# Editing a nanobody against a DUF1934 domain-containing protein

The target, a DUF1934 domain-containing protein from Abiotrophia (possibly one domain of it): MRRVSIDLQVEQQIIYPDSQQVERYDHKTQAVLLELESFTKLTYQNLNQEPVEVKWLPQADGSTQIQVSQAQGILLFVPNQETTTSYQTPQGSWTLSVHTQHLHWHFEPADQPGKTRYALTIDYQLKNDQELLGNYRFRLIYVA

The starting nanobody, numbered sequentially: EVQLVESGGGLVQAGGSLRLSCVASGIITDKSIMAWYRQPPGNERDWVATIFGEKIEYADSVKGRFTVSRDNAKNTLYLQMNSLEPEDTATYYCWDLLRFIWGQGTLVTVSS

Computed backbone of the complex, before any changes:
């Protein structure tokens, strides 16, 4: 078990289907990394200083799912599958589909001795029913 | 990077009206899912209204008094607030679901 504070690079790319406009967001922040036998968790603040939690969820078949939790909702990324997320309001709710196109967890030796550079990349789509709302690339990069 | 900037807040007497604006520095469309939230002093942020295409939902506390509209050509979301009461006093925030971002807020104070 390890609990450490790390420097985190957060990247997000959004491609909108109608305009093909590409938006990129890139920021650096402090994060808390928690490594347990059963899962790994990373917690940081987004650009609006609200907490984001990213969990690596190992599965019995050897695959890994990623869960990203924020106040407004939870995104579950299952490789090559669709999951759902709901945005609840007192008056109603929206259910969006999250289609994970690619999920890649990469690591290599870091410049610092005894440390590893990690990069998580998730390519996914958000849909409302059958309507594509956006194509996303989400990346986390850190040394630990 | 796209930012949301709210404006139009201020001091108003009970029974008055204000129109808030939220200008996005990027494109908004009919596929955008955008919302207004408010945070009363010392309290949690409360949902006010959401717009997605032509579908608009309102919190019960503001139904009939507040109206949301969107001008995609100006990348702007509006909140028209009528019949304001002191309990409407809050910092009002704009939220863009697809971008997962908030604006910095605009303060509305309703005096009795």
């Amino acid at each position: 078990m390890r609990r450490v504070s790390i420097d985190l690079q957060v990247e997000q790319q959004i491609i909108y289907p109608d305009s093909q406009q590409v938006e990129r967001y890139d920021h650096k922040t402090q994060a808390v990394l928690l490594e347990l036998e059963s899962f790994t968790k990373l917690t940081y603040q987004n650009l609006n200083q609200e907490p984001v939690e990213v969990k690596w969820l190992p599965q019995a078949d050897g695959s890994t799912q990623i869960q990203v939790s924020q106040a407004q909702g939870i995104l579950l990324f299952v490789p090559n599958q669709e999951t759902t997320t709901s945005y609840q309001t007192p008056q109603g709710s929206w259910t969006l589909s999250v289609h994970t196109q690619h999920l890649h967890w990469h690591f290599e030796p870091a410049d610092q001795p005894g440390k590893t550079r990690y990069a998580l990349t998730i390519d996914y789509q958000l849909k409302n029913d059958q309507e594509l709302l956006g194509n996303y690339r989400f990346r986390l990069i850190y040394v630990a | 990077e796209v930012q949301l900037v709210e404006s139009g807040g201020g001091l108003v007497q009970a029974g008055g009206s204000l129109r808030l604006s939220c200008v996005a520095s990027g494109i908004i469309t009919d596929k955008s899912i955008m919302a207004w939230y408010r945070q009363p002093p010392g309290n949690e942020r409360d949902w006010v209204a959401t717009i997605f295409g032509e579908k608009i939902e309102y919190a019960d506390s503001v139904k009939g008094r507040f109206t949301v509209s969107r001008d995609n050509a100006k990348n702007t979301l509006y909140l028209q607030m009528n019949s304001l009461e002191p309990e409407d006093t809050a910092t009002y925030y704009c939220w863009d679901l697809l971008r997962f971002i908030w604006g910095q807020g605009t303060l509305v104070t309703v005096s009795s």

All structures and binding effects here are computed, not measured.

## Trial 1: I33->L

Q: Is the I33->L variant predicted to bind better than the baseline, our starting design?

A: No, far more poorly. In the baseline, CDR1 residue I33 rests against target L96. With leucine, no reliable binding arrangement emerges. The edit only moves a branch in the side chain, and the contacts do not explain so large an effect. It is dropped.

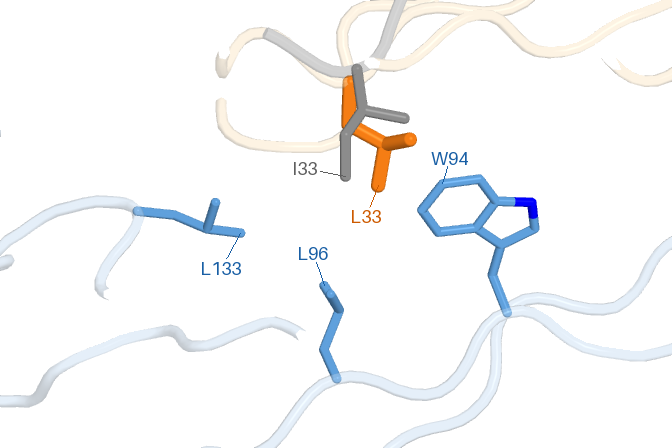
I33->L near target W94, L96 and L133, with the old side chain gray, the new one orange and target residues blue. The close-ups each come from a single predicted structure, whose polar contacts are dashed; the discussion ignores those that don't recur across predictions.

## Trial 2: K55->R and E57->L

Q: Do K55->R and E57->L improve predicted binding?

A: Yes, they do. In CDR2, K55 only grazes target W94, whereas arginine lies against it and hydrogen-bonds to the target's S93 backbone. L57 keeps glutamate's contact with W94 and adds target G92. Binder T50 also gains packing and a hydrogen bond with target Y87. Leucine plausibly suits this aromatic surface better than a charged carboxylate, though neither edit is tested alone. Both join the baseline.

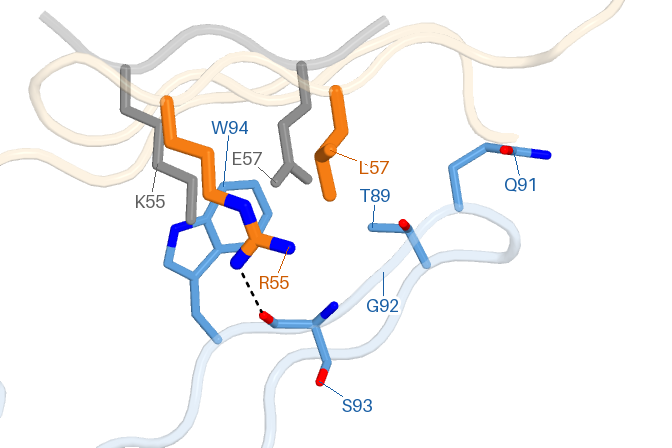
K55->R and E57->L beside target G92, S93 and W94.

## Trial 3: F52->Y and W95->F

Q: Is the variant with F52->Y and W95->F a predicted downgrade?

A: Yes, a downgrade. In CDR2, Y52 keeps phenylalanine's contacts with target N128 and L133 and hydrogen-bonds to target E131, but leaves target W94. In CDR3, the smaller F95 trades target Q72 for T89, while binder F100 picks up Q72. The new bond may not repay the lost packing, but either edit could be responsible. Neither is kept.

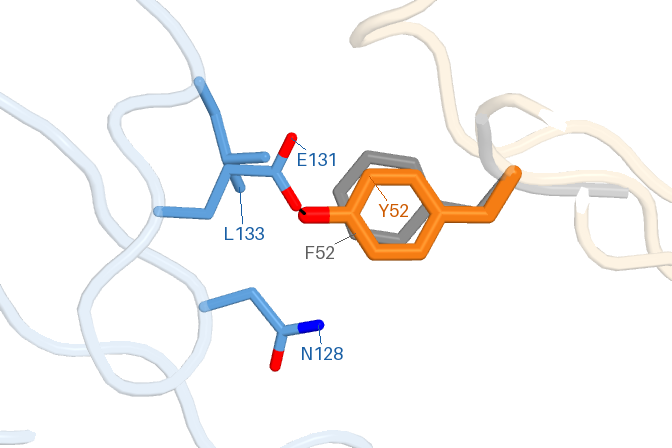
F52->Y near target N128, E131 and L133, with the old binder laid onto the new pose.

## Trial 4: F52->L and F100->Q

Q: Would F52->L with F100->Q be expected to mature affinity?

A: No, predicted affinity stays about flat. L52 still meets target W94 and N128 but loses L133. In CDR3, F100 only brushes target residues such as Q70 and Y136, while Q100 bonds through its backbone to target N48. The edits may be minor or may offset each other. The baseline stands.

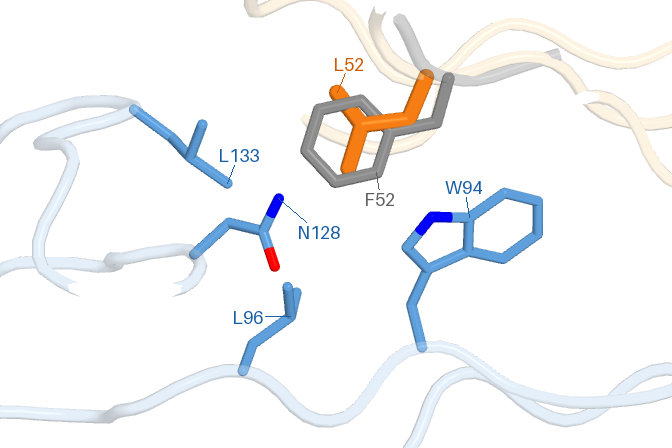
F52->L among target W94, L96, N128 and L133.

## Trial 5: R55->I and L97->S

Q: Is the variant with R55->I and L97->S predicted to be stronger or weaker than the baseline?

A: Much weaker, with no credible complex modelled. Isoleucine cannot make R55's side-chain hydrogen bond to target S93, and small, polar serine is unlikely to cover target Y87 as CDR3 residue L97 does. Either loss could matter, and both edits are discarded.

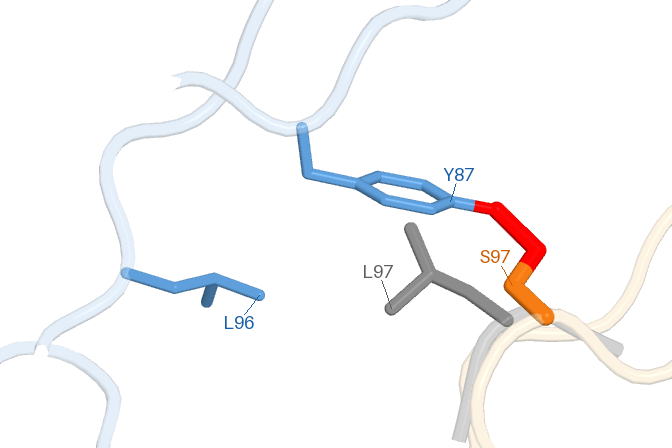
L97->S near target Y87 and L96.

## Trial 6: I33->L and F100->Q

Q: Do I33->L and F100->Q together make a better predicted binder?

A: Yes, a better one. Binder I33 contacts target Y87 and L96, and leucine keeps Y87 while exchanging L96 for W94. Q100, like the phenylalanine before it, makes only glancing contact, here with polar target residues N48, Q70 and Q72, which may suit an amide.

I33->L fares very badly alone in trial 1, so its effect appears to depend on Q100, the CDR2 edits or both. The contacts do not settle which. Both edits enter the baseline.

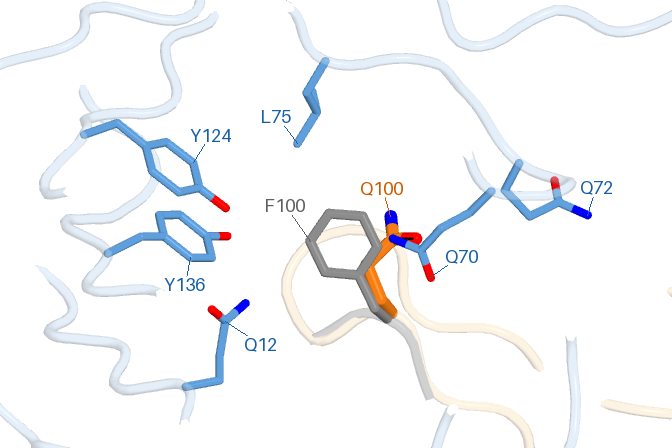
F100->Q near target Q70, Q72 and Y136.

## Trial 7: L33->Y

Q: Does L33->Y represent an improvement in predicted binding?

A: No, a large regression. Leucine sits against target Y87 and W94. Tyrosine keeps W94 but leaves Y87, packing on target T89 and hydrogen-bonding to T89 and Q91. The binder shifts, and its framework Y37 loses hydrogen bonds to target Q72 and Y87. The longer, polar-tipped side chain seems to gain its bonds at the expense of the wider fit. L33 stays.

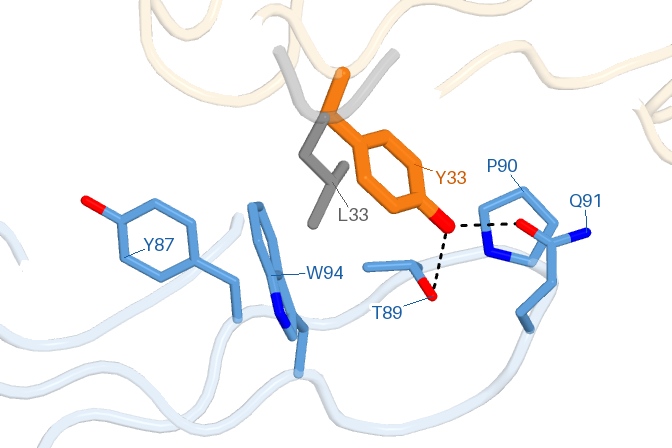
L33->Y among target Y87, T89, Q91 and W94.

## Trial 8: L97->Y

Q: Should L97->Y be considered a downgrade in predicted binding?

A: No, an upgrade. Tyrosine retains leucine's contact with target Y87 and also reaches target L96, so the larger ring probably covers this hydrophobic patch more fully. The gain comes although binder L33 leaves target W94, binder W95 leaves target Y87, and binder W102 loses its backbone bond to target N48. Y97 is carried forward.

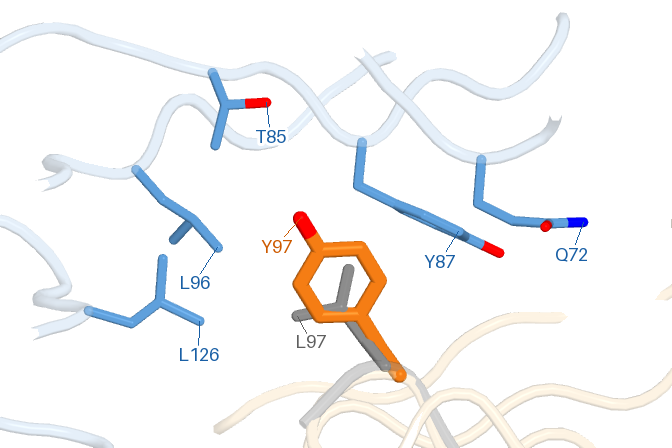
L97->Y near target T85, Y87, L96 and L126.

## Trial 9: L33->F and F52->L

Q: Are L33->F and F52->L predicted to mature affinity?

A: No, predicted affinity hardly moves. F33 extends from target Y87 to W94 and L96. Meanwhile L52 gives up L96 but keeps target W94, N128 and L133, and binder K31 loses L133. One ring may be taking over packing that the other vacates. The baseline is unchanged.

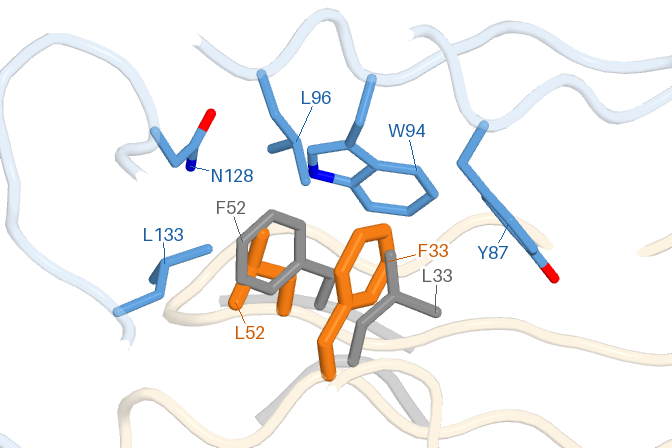
L33->F and F52->L around target Y87, W94, L96 and L133.

## Trial 10: L33->V and Y97->M

Q: Is the variant with L33->V and Y97->M expected to bind more strongly or more weakly?

A: Far more weakly, and it finds no convincing placement. Binder L33 and Y97 both lean on target Y87, with Y97 also reaching L96. Shorter valine and flexible methionine remain hydrophobic but may leave that patch underfilled. Their effects cannot be separated, and neither is adopted.

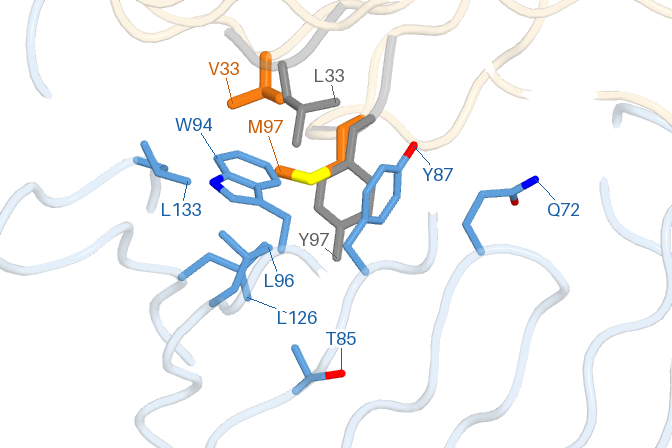
L33->V and Y97->M near target Y87, W94 and L96.

## Trial 11: W95->S and L98->D

Q: Do W95->S and L98->D give a better predicted binder than the baseline?

A: No, a much poorer one. In CDR3, W95 lies against target Q72, which serine scarcely reaches. L98 packs against target Y16 and L133, with a backbone bond to target Y136. Aspartate touches and hydrogen-bonds to Y136 but abandons the other residues. Binder K63 and Q100 also lose bonds to target Q91 and N48, respectively. Removing a large ring and putting charge beside hydrophobic residues could both be costly. The edits are dropped.

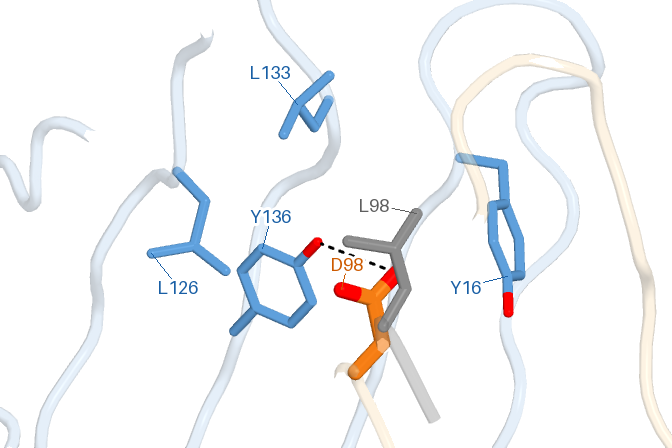
L98->D near target Y16, L133 and Y136.

## Trial 12: F52->L

Q: Does F52->L alone improve predicted binding?

A: No, it is a regression. Phenylalanine spans target W94, L96, N128 and L133, whereas leucine holds only W94 and N128. Binder L98 also loses target L133, and new contacts from binder V2 and I27 do not make up the difference. The ring's reach appears to matter, so the companion edits in trials 4 and 9 may be masking a cost. F52 stays.

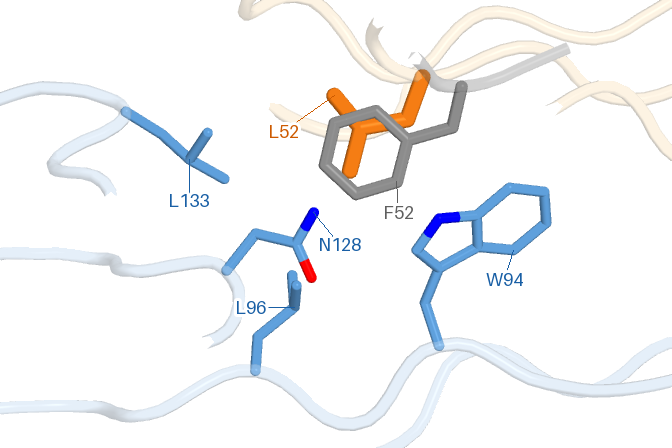
F52->L beside target W94, L96, N128 and L133.

## Trial 13: L57->R and R99->Y

Q: Would L57->R with R99->Y count as a predicted downgrade?

A: Yes, a severe one, with no dependable complex. CDR3 residue R99 forms a salt bridge with target E23 and a hydrogen bond with target Y16, and tyrosine cannot supply that positive charge. R57, meanwhile, brings charge to where leucine meets target G92 and W94. Either could cause the drop, and neither is kept.

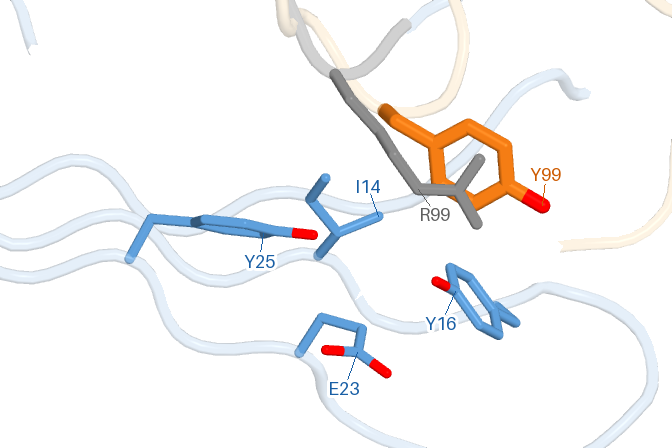
R99->Y near target I14, Y16, E23 and Y25.

## Trial 14: A35->Y and W95->Y

Q: Is A35->Y with W95->Y predicted to be affinity-maturing?

A: No, it sharply erodes predicted affinity, leaving the binder's position uncertain. A35, in CDR1, just skims target Y87, but that need not mean there is room for a ring. Y95 may also fit target Q72 less well than tryptophan. Crowding and lost packing are both guesses, and the baseline stands.

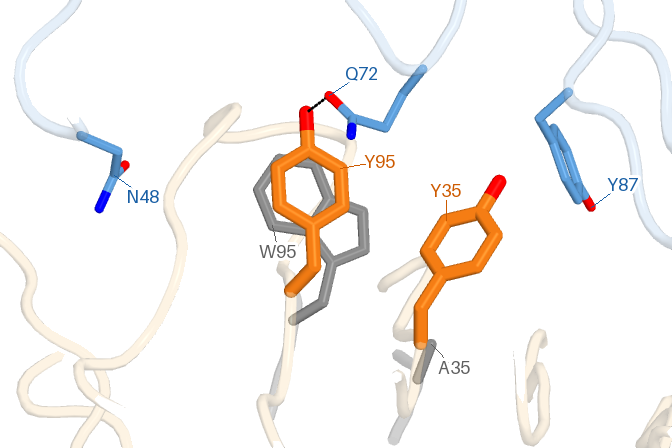
A35->Y and W95->Y near target N48, Q72 and Y87.

## Trial 15: Y97->R and I101->P

Q: Is the variant with Y97->R and I101->P a stronger or weaker predicted binder?

A: Far weaker, without a trustworthy bound arrangement. Arginine puts charge where binder Y97 covers target Y87 and L96. I101 has little contact with target N48, but proline restricts the backbone and could reshape CDR3. Either explanation is possible, and both edits are set aside.

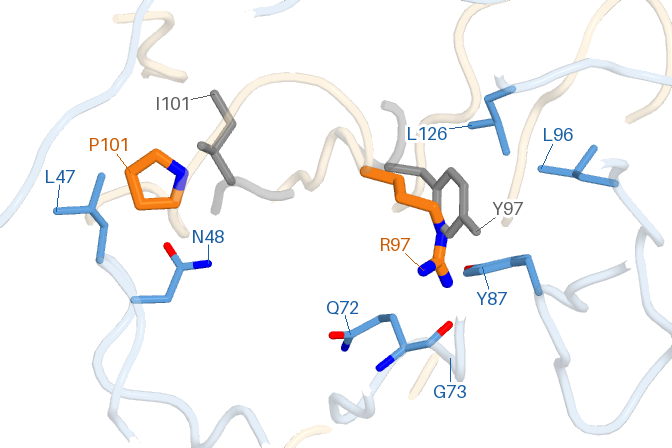
Y97->R and I101->P near target N48, Y87 and L96, with the variant laid onto the earlier design's pose.

## The final design

The best design is the baseline from trial 8, carrying I33->L, K55->R, E57->L, L97->Y and F100->Q. It is predicted to bind far better than the start, with a confidently modelled interface.

Its sequence: EVQLVESGGGLVQAGGSLRLSCVASGIITDKSLMAWYRQPPGNERDWVATIFGERILYADSVKGRFTVSRDNAKNTLYLQMNSLEPEDTATYYCWDYLRQIWGQGTLVTVSS

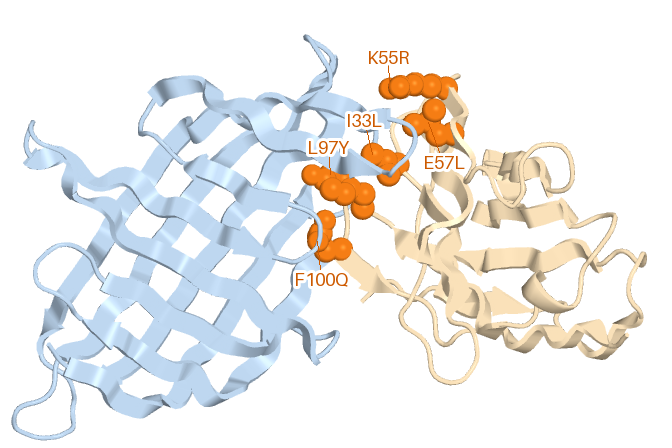
The final complex, with the target pale blue, the binder pale orange and side chains that differ from the start as orange spheres.

## What this target wants

The predictions favor hydrophobic coverage of the target's strand residues Y87, W94, L96 and L133. On the binder, tyrosine at 97 and phenylalanine at 52 have the clearest support, each outperforming leucine in a single-edit comparison. Leucine serves at 33, though only in the later context. R55 and L57 are favored as a pair beside target G92, S93 and W94.

Around this patch, the modelled interface uses binder R99 against target E23 and Y16, K31 against target D18, and W47 against the target's T89 to Q91 stretch. Binder W95 and L98 look worth keeping, and polar Q100 is accommodated, though these are only edited in pairs.

The predictions discourage tyrosine at binder position 33, where new hydrogen bonds come with a shifted pose. On the weaker evidence of paired edits, they also discourage shrinking 95, small or charged residues at 97, charge at 57 or 98, losing the charge at 99, bulk at 35 and proline at 101.